# Shaping a nanobody against Endonuclease I

Our target is Endonuclease I, a bacterial DNA-cutting enzyme. The site we are looking at combines a short helical stretch with neighboring loops and strands.

Here is the target sequence: MKYNTGQQKVSNYNYSLQLFWRDLYGRGGMTVYSQQRFGHVKPSWTNAEHIFPMAWVVNSLNCKDRKDCRRHSKRFKFIEADLHNIYPARKDLNMARGSYSFGEVDRELEERVWLDYEFEIDHKRKLVEPPHVNKGEVARAIFYIVDAYGLNLFRKQAELLRGWNKMDLPSEEEIRRNNMIEKLQQSRNYFIDHPEVIDAIWQDVLFD

And here is our starting nanobody: EVQLVESGGGLVQAGGSLRLSCVASGIGSISDLMAWYRQPPGNERDWVATIKDDETDYADSVKGRFTVSRDNAKNTLYLQMNSLEPEDTATYYCWDMVKKIWGQGTLVTVSS

Backbone model:
């Protein structure tokens, strides 16, 4: 059963970034992964992170590359511009993650004591683990994209993210984002309003 | 225990060049994911460049002038800085993105 319709208001990614920095984060905010606060002036060290990576969208739509998708798929352009999938991030961490999957990363305890942030990366296994406070929101963003646009998600990834959604319920900031994004692109992330329904769409996939 | 040590900073005239080095000391190596940051006097740290495997990315203000590279045999990260401008004056830090370790920094001063 489909809970999200996605968005068809914005098909230009550069314009969506104008809405993102000017309106959604015009009074500042906090970066995903590194949890660094920024003010009304966008720092040069930030950019926009697609939580559901565009490389996965390109593969799902069977395009040659991102430029090919943009030329031949209006659906891709709506996905690329969907603010529910876009978060402010440190540029270096955004590049570090690339299109890595989410996972639980084993780290030595002493490395965690000296860290500036809780973001963990396993380059060899191509996994990242966001801070606890980001786990629910990345899960709900991933499930939104999958549900809204009929994309696929590997079973193990879906099981992990289902757990993260349960353990980290929507925050006031996530609700603020949802309200503002509804104003900007005329769509809500239903899983922020009703996180409990994620299990319903999940059950239908698991039993084969 | 791993520590990162930057070197190669100093005083240089505008238009000049410097090469910064960052070497891991102790029992360890630099990671495949490394970055350079800089902190101008009285300002916050700004991102300069990142290297992930063979891929590189740069801040707009340094593109075309700076090049990040590494030599795995020497366990060393480099930042080649060409066409230096007074605005490049800063303490430069290397950052191991996997181990989350900062170096101590090396001062670069570009005079007009």
């Amino acid at each position: 059963m489909k809970y999200n319709t996605g968005q068809q208001k914005v098909s230009n990614y550069n314009y969506s970034l104008q809405l993102f920095w000017r309106d959604l984060y015009g009074r500042g905010g906090m970066t995903v992964y590194s949890q660094q606060r920024f003010g009304h002036v966008k720092p040069s060290w930030t950019n926009a992170e697609h939580i559901f990576p565009m490389a996965w969208v390109v593969n799902s739509l069977n395009c040659k590359d991102r430029k090919d998708c943009r030329r031949h798929s209006k659906r891709f352009k709506f996905i690329e511009a969907d603010l529910h999938n876009i978060y402010p991030a440190r540029k270096d961490l955004n590049m570090a993650r690339g299109s890595y999957s989410f996972g639980e990363v084993d780290r030595e305890l002493e490395e965690r004591v000296w860290l500036d942030y809780e973001f963990e990366i396993d380059h060899k296994r191509k996994l990242v683990e966001p801070p606890h406070v980001n786990k629910g929101e990345v899960a709900r963003a991933i499930f939104y994209i999958v549900d809204a646009y009929g994309l696929n998600l590997f079973r193990k990834q879906a099981e992990l993210l289902r757990g993260w959604n349960k353990m980290d319920l929507p925050s006031e900031e996530e609700i603020r984002r949802n309200n503002m994004i509804e104003k900007l692109q005329q769509s809500r992330n239903y899983f922020i309003d009703h996180p409990e329904v994620i299990d319903a769409i999940w059950q239908d996939v698991l039993f084969d | 225990e791993v520590q990162l040590v930057e070197s190669g900073g100093g005083l240089v005239q505008a238009g000049g060049s410097l090469r910064l080095s960052c070497v891991a000391s102790g029992i360890g190596s630099i990671s495949d994911l490394m970055a350079w940051y800089r902190q101008p006097p009285g300002n916050e740290r700004d991102w300069v460049a990142t290297i992930k495997d063979d891929e590189t990315d740069y801040a707009d203000s340094v593109k075309g002038r700076f090049t990040v590279s590494r030599d795995n045999a020497k366990n060393t990260l480099y930042l080649q800085m060409n066409s230096l401008e007074p605005e490049d004056t800063a303490t430069y830090y290397c950052w191991d993105m996997v181990k989350k370790i900062w170096g101590q920094g090396t001062l670069v001063t570009v005079s007009s």

The structures and binding effects you will see all come from prediction, with nothing measured. Numbering runs sequentially along each chain rather than by an antibody scheme. Each round swaps binder residues in the parent, the best design so far, and is judged against it.

## Round 1: Asp57 to Glu

We begin in CDR2, where Asp57 rests against the target's Met95. With Glu there, predicted binding is on par with the parent's. The pose shifts, but Glu still touches Met95, so the extra length seems to buy nothing. We keep the parent.

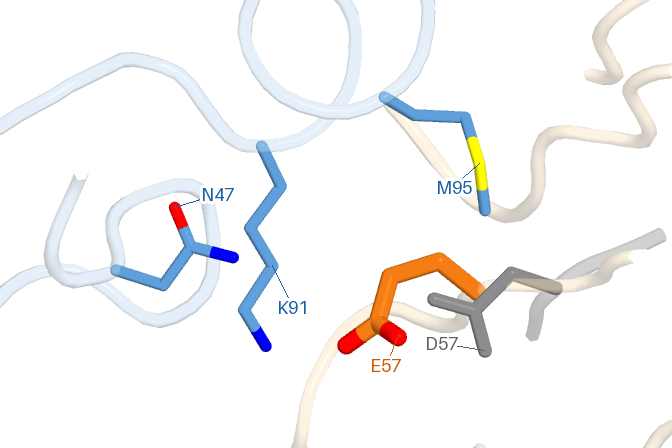
Asp57 to Glu near the target's Lys91 and Met95, with the old side chain gray, the new one orange and target residues blue. Dashes in these pictures mark polar contacts in a single prediction; some don't hold up in repeat predictions, and the text doesn't count them.

## Round 2: Lys52 to Ile

Lys52, in CDR2, hydrogen-bonds to the backbone of the target's Met95 and Ala96, and lies against both and Tyr100. The computed verdict on Ile is an impaired binder. No reliable pose emerges, plausibly because a branched hydrocarbon cannot supply those hydrogen bonds.

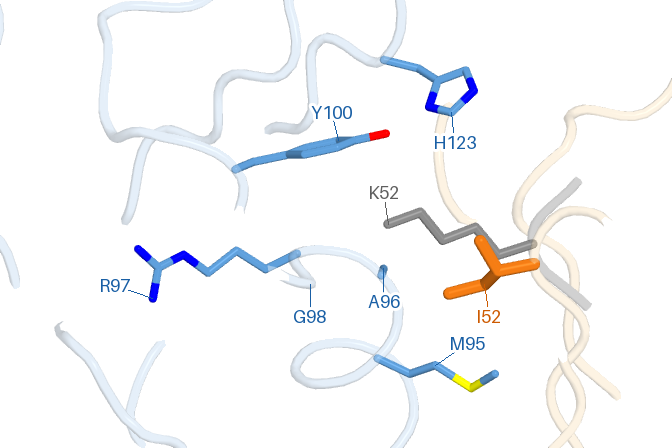
Lys52 to Ile, with the target's Met95, Ala96 and Tyr100.

## Round 3: Asp32 to Arg

In CDR1, Asp32 touches the target's His123. Make it Arg, and we expect recognition to deteriorate. The complex cannot be placed with confidence; perhaps a long, positive side chain fits poorly here.

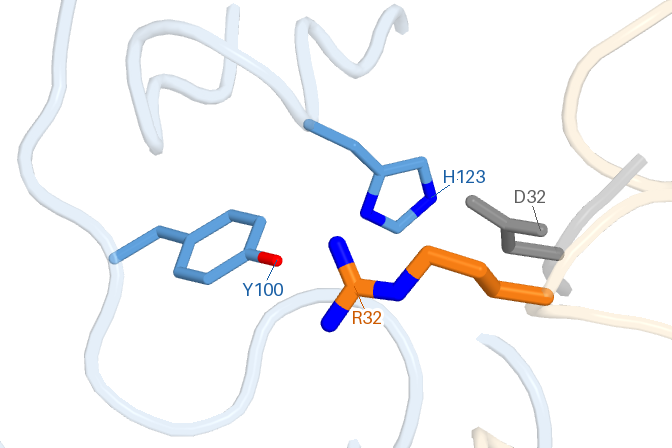
Asp32 to Arg, with the target's Tyr100 and His123.

## Round 4: Asp32 to Asn

Now the same Asp, beside the target's His123, becomes its neutral counterpart. Modelled binding matches the parent's. Asn adds a hydrogen bond to His123, while the binder's Lys100 leaves the target's Leu115. The negative charge looks dispensable, but the parent stays.

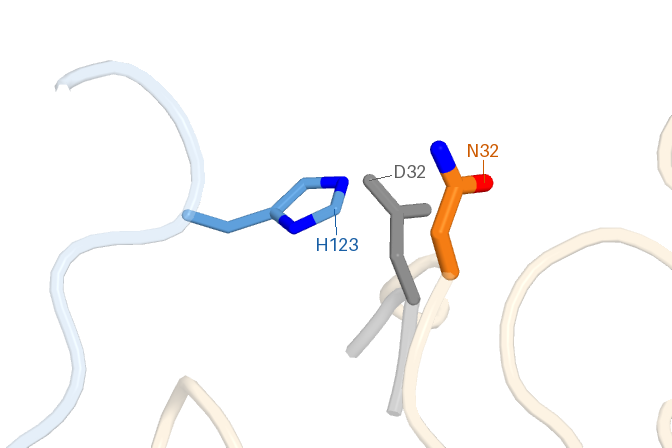
Asp32 to Asn, with the target's His123.

## Round 5: Thr50 to Val and Thr56 to Gly

In CDR2, Thr50 leans on the target's Met95, which Thr56 only grazes. The predicted verdict on the pair is an equivalent binder. Val touches the target's Asp92 as well as Met95, and Gly stays peripheral. Neither hydroxyl seems essential, and neither swap is kept.

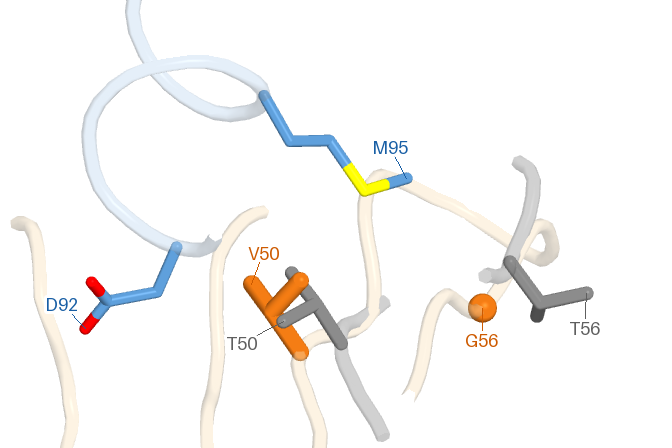
Thr50 to Val and Thr56 to Gly, with the target's Asp92 and Met95.

## Round 6: Thr50 to Tyr

We return to Thr50 and its contact with the target's Met95. Put Tyr there, and recognition is predicted to worsen. No convincing pose remains. Since Thr-sized Val was tolerated, the ring is probably too bulky.

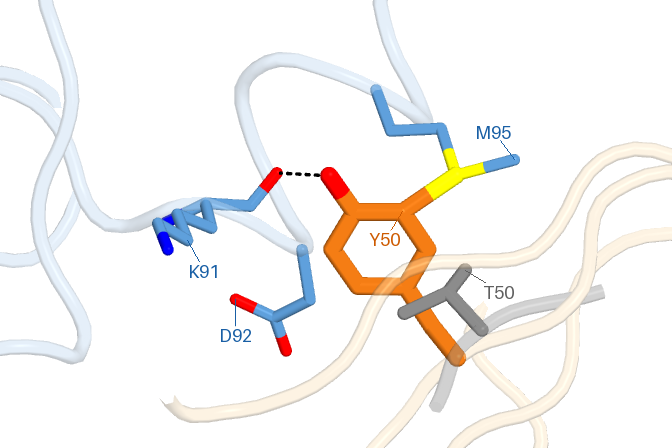
Thr50 to Tyr, with the target's Lys91, Asp92 and Met95.

## Round 7: Leu33 to Lys

Leu33, in CDR1, sits against the target's Ala96 and Ile121. The Lys variant's computed binding is weaker than the parent's. Its placement is uncertain, and the likely problem is a charge pushed into a nonpolar patch.

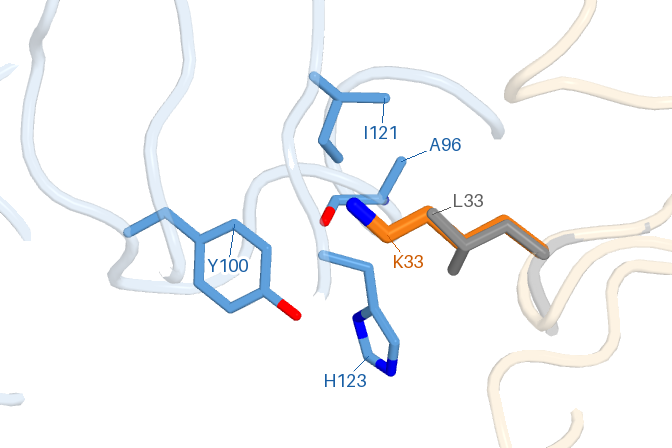
Leu33 to Lys, laid onto the earlier design's pose, with the target's Ala96 and Ile121.

## Round 8: Asp32 to His and Ala59 to Asn

Asp32 touches the target's His123, while Ala59, in CDR2, has no lasting partner. The predicted verdict is a greatly improved binder, and this becomes our parent.

His32 still touches His123, and Asn59 nestles against the target's Ser44 with a hydrogen bond. The pose shifts: the binder's Asp57 and Asp60 form salt bridges with the target's Lys91 and Lys42 respectively, and the backbone of binder Tyr58 bonds to Lys91. The binder's Lys100 loses its hold on the target's Leu115 and Phe119. The new polar network may explain the gain, though this round cannot separate the swaps.

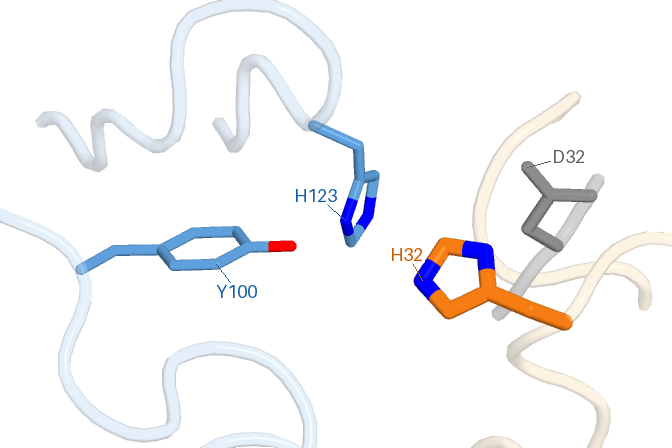
Asp32 to His, with the target's Tyr100 and His123.

## Round 9: Asn59 to Ser

Asn59 both bonds to and presses against the target's Ser44. Shorten it to Ser, and expected recognition falls sharply. The hydrogen bond survives, but the packing goes, as does the bridge from binder Asp57 to target Lys91. With Ala also making no lasting contact, Asn's reach seems to support the surrounding network.

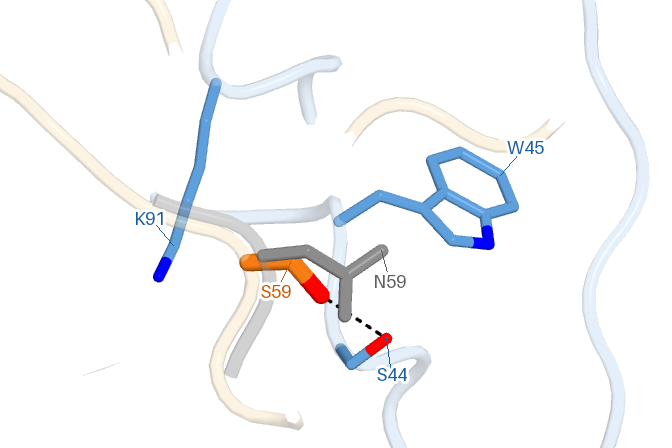
Asn59 to Ser, with the target's Ser44, Trp45 and Lys91.

## Round 10: His32 to Leu

His32 lies against the target's His123. With Leu, predicted binding is level with the parent's. Leu finds no stable partner, while the binder's Lys100 picks up the target's Glu110. We keep His, but this suggests Asn59 supplied most of round 8's gain.

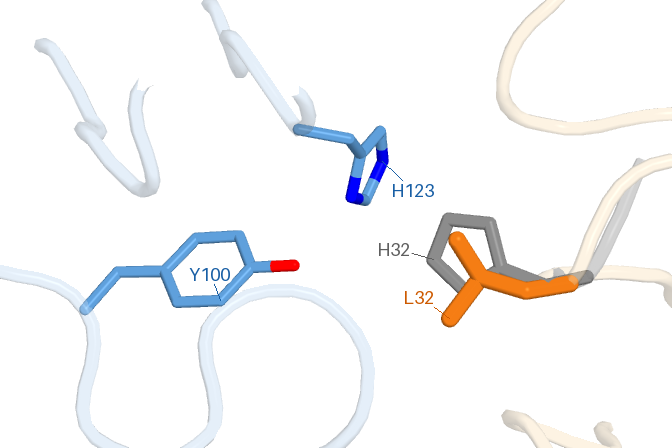
His32 to Leu, with the target's Tyr100 and His123.

## Round 11: Tyr58 to Ser and Val98 to Ser

Tyr58 bonds through its backbone to the target's Lys91, and Val98, in CDR3, touches the target's His123. The modelled verdict is a poorer binder. Ser58 keeps the backbone bond and Ser98 hydrogen-bonds to His123, but the binder's Lys52 loses its bond to the target's Met95 backbone. That loss may matter, though we cannot blame either swap alone.

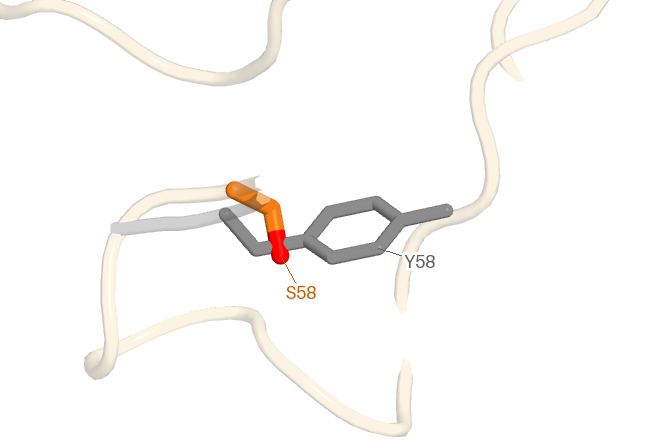
Tyr58 to Ser, with no target residue close enough to draw.

## Round 12: Asp57 to Ser

Asp57 now pairs with the target's Lys91 and touches Met95. Swap in Ser, and recognition is expected to decline. The Met95 contact stays but the salt bridge goes. Since Glu was tolerated in the earlier parent, negative charge is probably what counts.

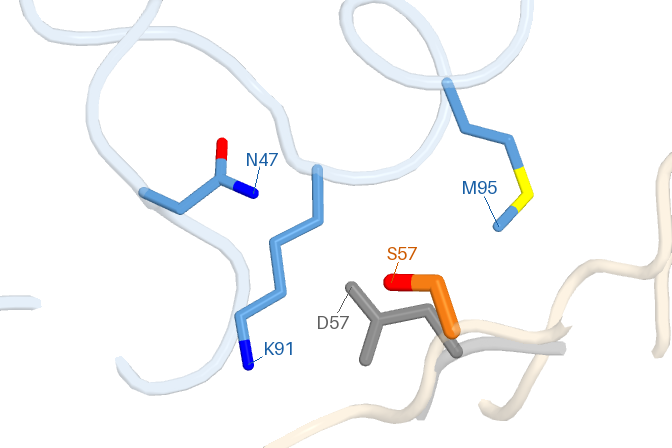
Asp57 to Ser, with the target's Lys91 and Met95.

## Round 13: Leu33 to Asn

In this parent, Leu33 rests on the target's Ala96. The Asn variant's predicted binding is far weaker, and no dependable pose appears. Charged and neutral polar replacements have both suffered, which points to a need for hydrophobic packing.

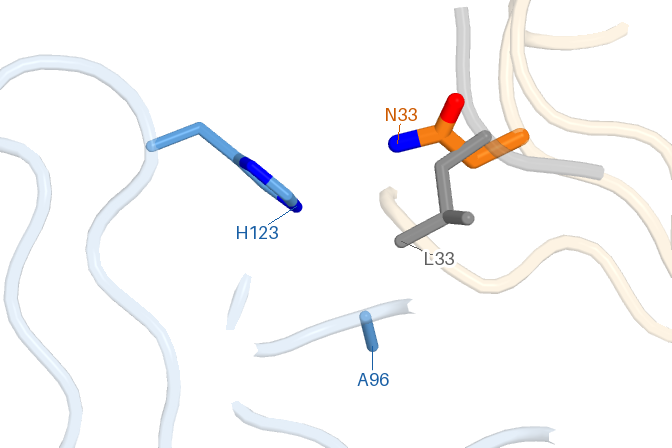
Leu33 to Asn, with the target's Ala96 and His123.

## Round 14: Glu55 to Gly

Glu55, in CDR2, only brushes the target's Met95. The computed verdict on Gly is a severely impaired binder. Gly also brushes Met95, so the local contact does not explain it. The pose shifts, and the binder's Trp47, Lys52 and Lys100 lose contacts with the target's Trp45, Ala96 and Glu120 respectively. Glycine may make the loop too flexible.

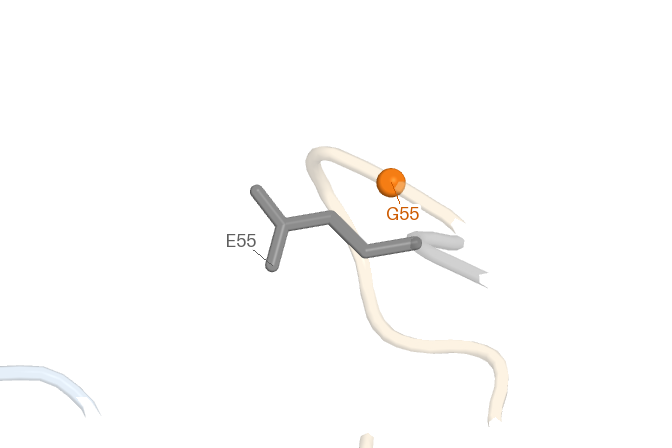
Glu55 to Gly, with no target residue near enough to show.

## Round 15: Met97 to Trp

In CDR3, Met97 touches the target's Asp92. Make it Trp, and recognition is predicted to improve. The ring spreads across the target's Asp92, Leu93, Ala96 and Ile121. Covering this largely nonpolar patch apparently outweighs the binder's Lys52 losing its Met95 packing and Ala96 bond. This is our new parent.

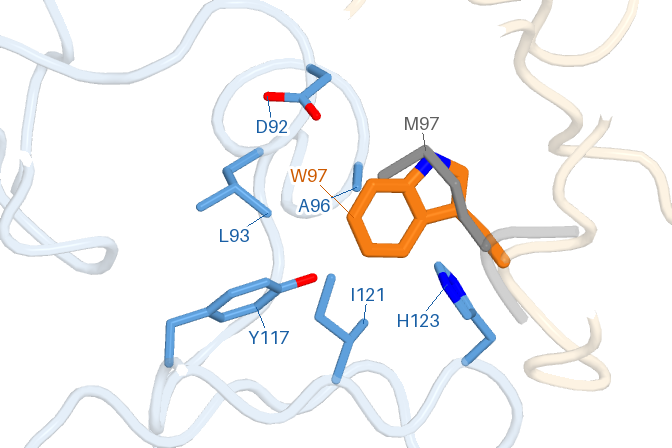
Met97 to Trp, with the target's Asp92, Leu93, Ala96 and Ile121.

## Round 16: Lys52 to Gln

Lys52 still hydrogen-bonds to the target's Met95 backbone. With Gln, modelled binding is weaker than the parent's. Gln only skims Met95, and the bond is gone. Taken with Ile, this suggests the spot needs lysine's reach and charged tip.

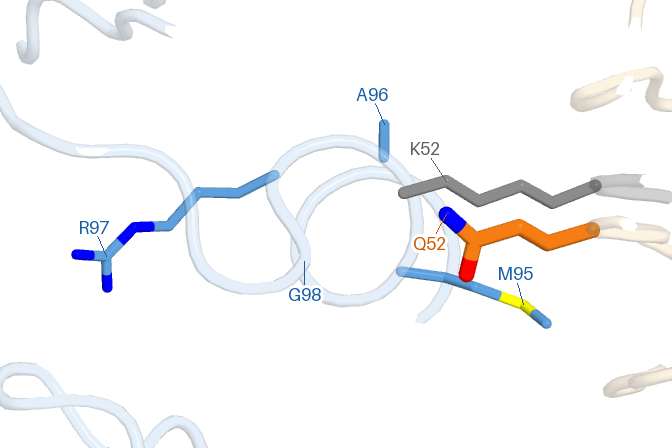
Lys52 to Gln, with the target's Met95 and Ala96.

## Round 17: Trp95 to Arg

The binder's Trp95, in CDR3, makes only glancing contact with the target's Glu111. The predicted verdict on Arg is an improved binder. Arg forms a salt bridge with the target's Glu110, while the framework's Arg45 and Trp102 engage Glu111. Positive charge probably suits this acidic loop better than an underused ring, and we carry it forward.

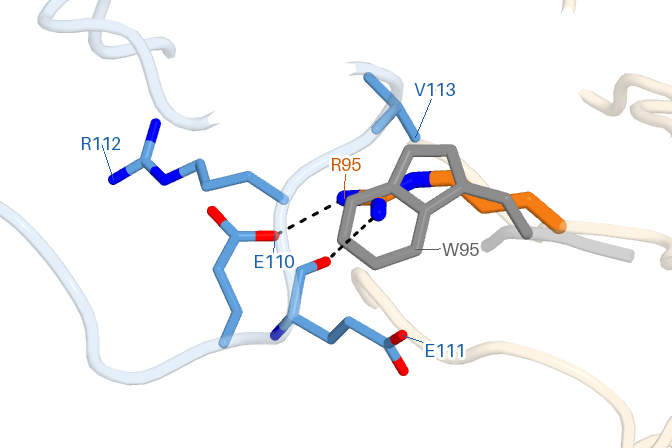
Trp95 to Arg, with the target's Glu110 and Glu111.

## What this target wants

Our best design combines Asp32 to His, Ala59 to Asn, Trp95 to Arg and Met97 to Trp. It is predicted to bind far better than the start, with a confidently modelled interface.

Here is its sequence: EVQLVESGGGLVQAGGSLRLSCVASGIGSISHLMAWYRQPPGNERDWVATIKDDETDYNDSVKGRFTVSRDNAKNTLYLQMNSLEPEDTATYYCRDWVKKIWGQGTLVTVSS

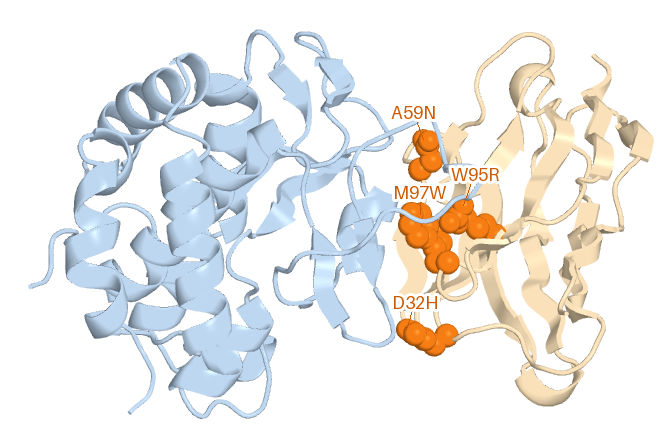
The whole final complex, with the target pale blue, the binder pale orange and side chains that differ from the start as orange spheres.

At the center, the predictions favor hydrophobic cover: binder Leu33 on the target's Ala96, and Trp97 across the target's Leu93, Ala96 and Ile121. Around the target's Met95, they favor a compact residue at binder position 50 and Lys52 reaching the target backbone.

On the flanks, they favor complementary polar groups. The binder's Asn59 fits the target's Ser44, and binder Asp57 and Asp60 meet the target's Lys91 and Lys42. The binder's Arg95, Arg45 and Lys100 answer the target's acidic Glu110, Glu111 and Glu108. Framework Tyr37, Trp47 and Trp102 add contacts, though no round swaps them.

Binder position 32 is fairly forgiving, apart from Arg. Elsewhere in the binder, the predictions argue against polar residues at 33, a bulky ring at 50, replacing Lys52, trimming 57 or 59 to Ser, and Gly at 55, even though that position hardly meets the target.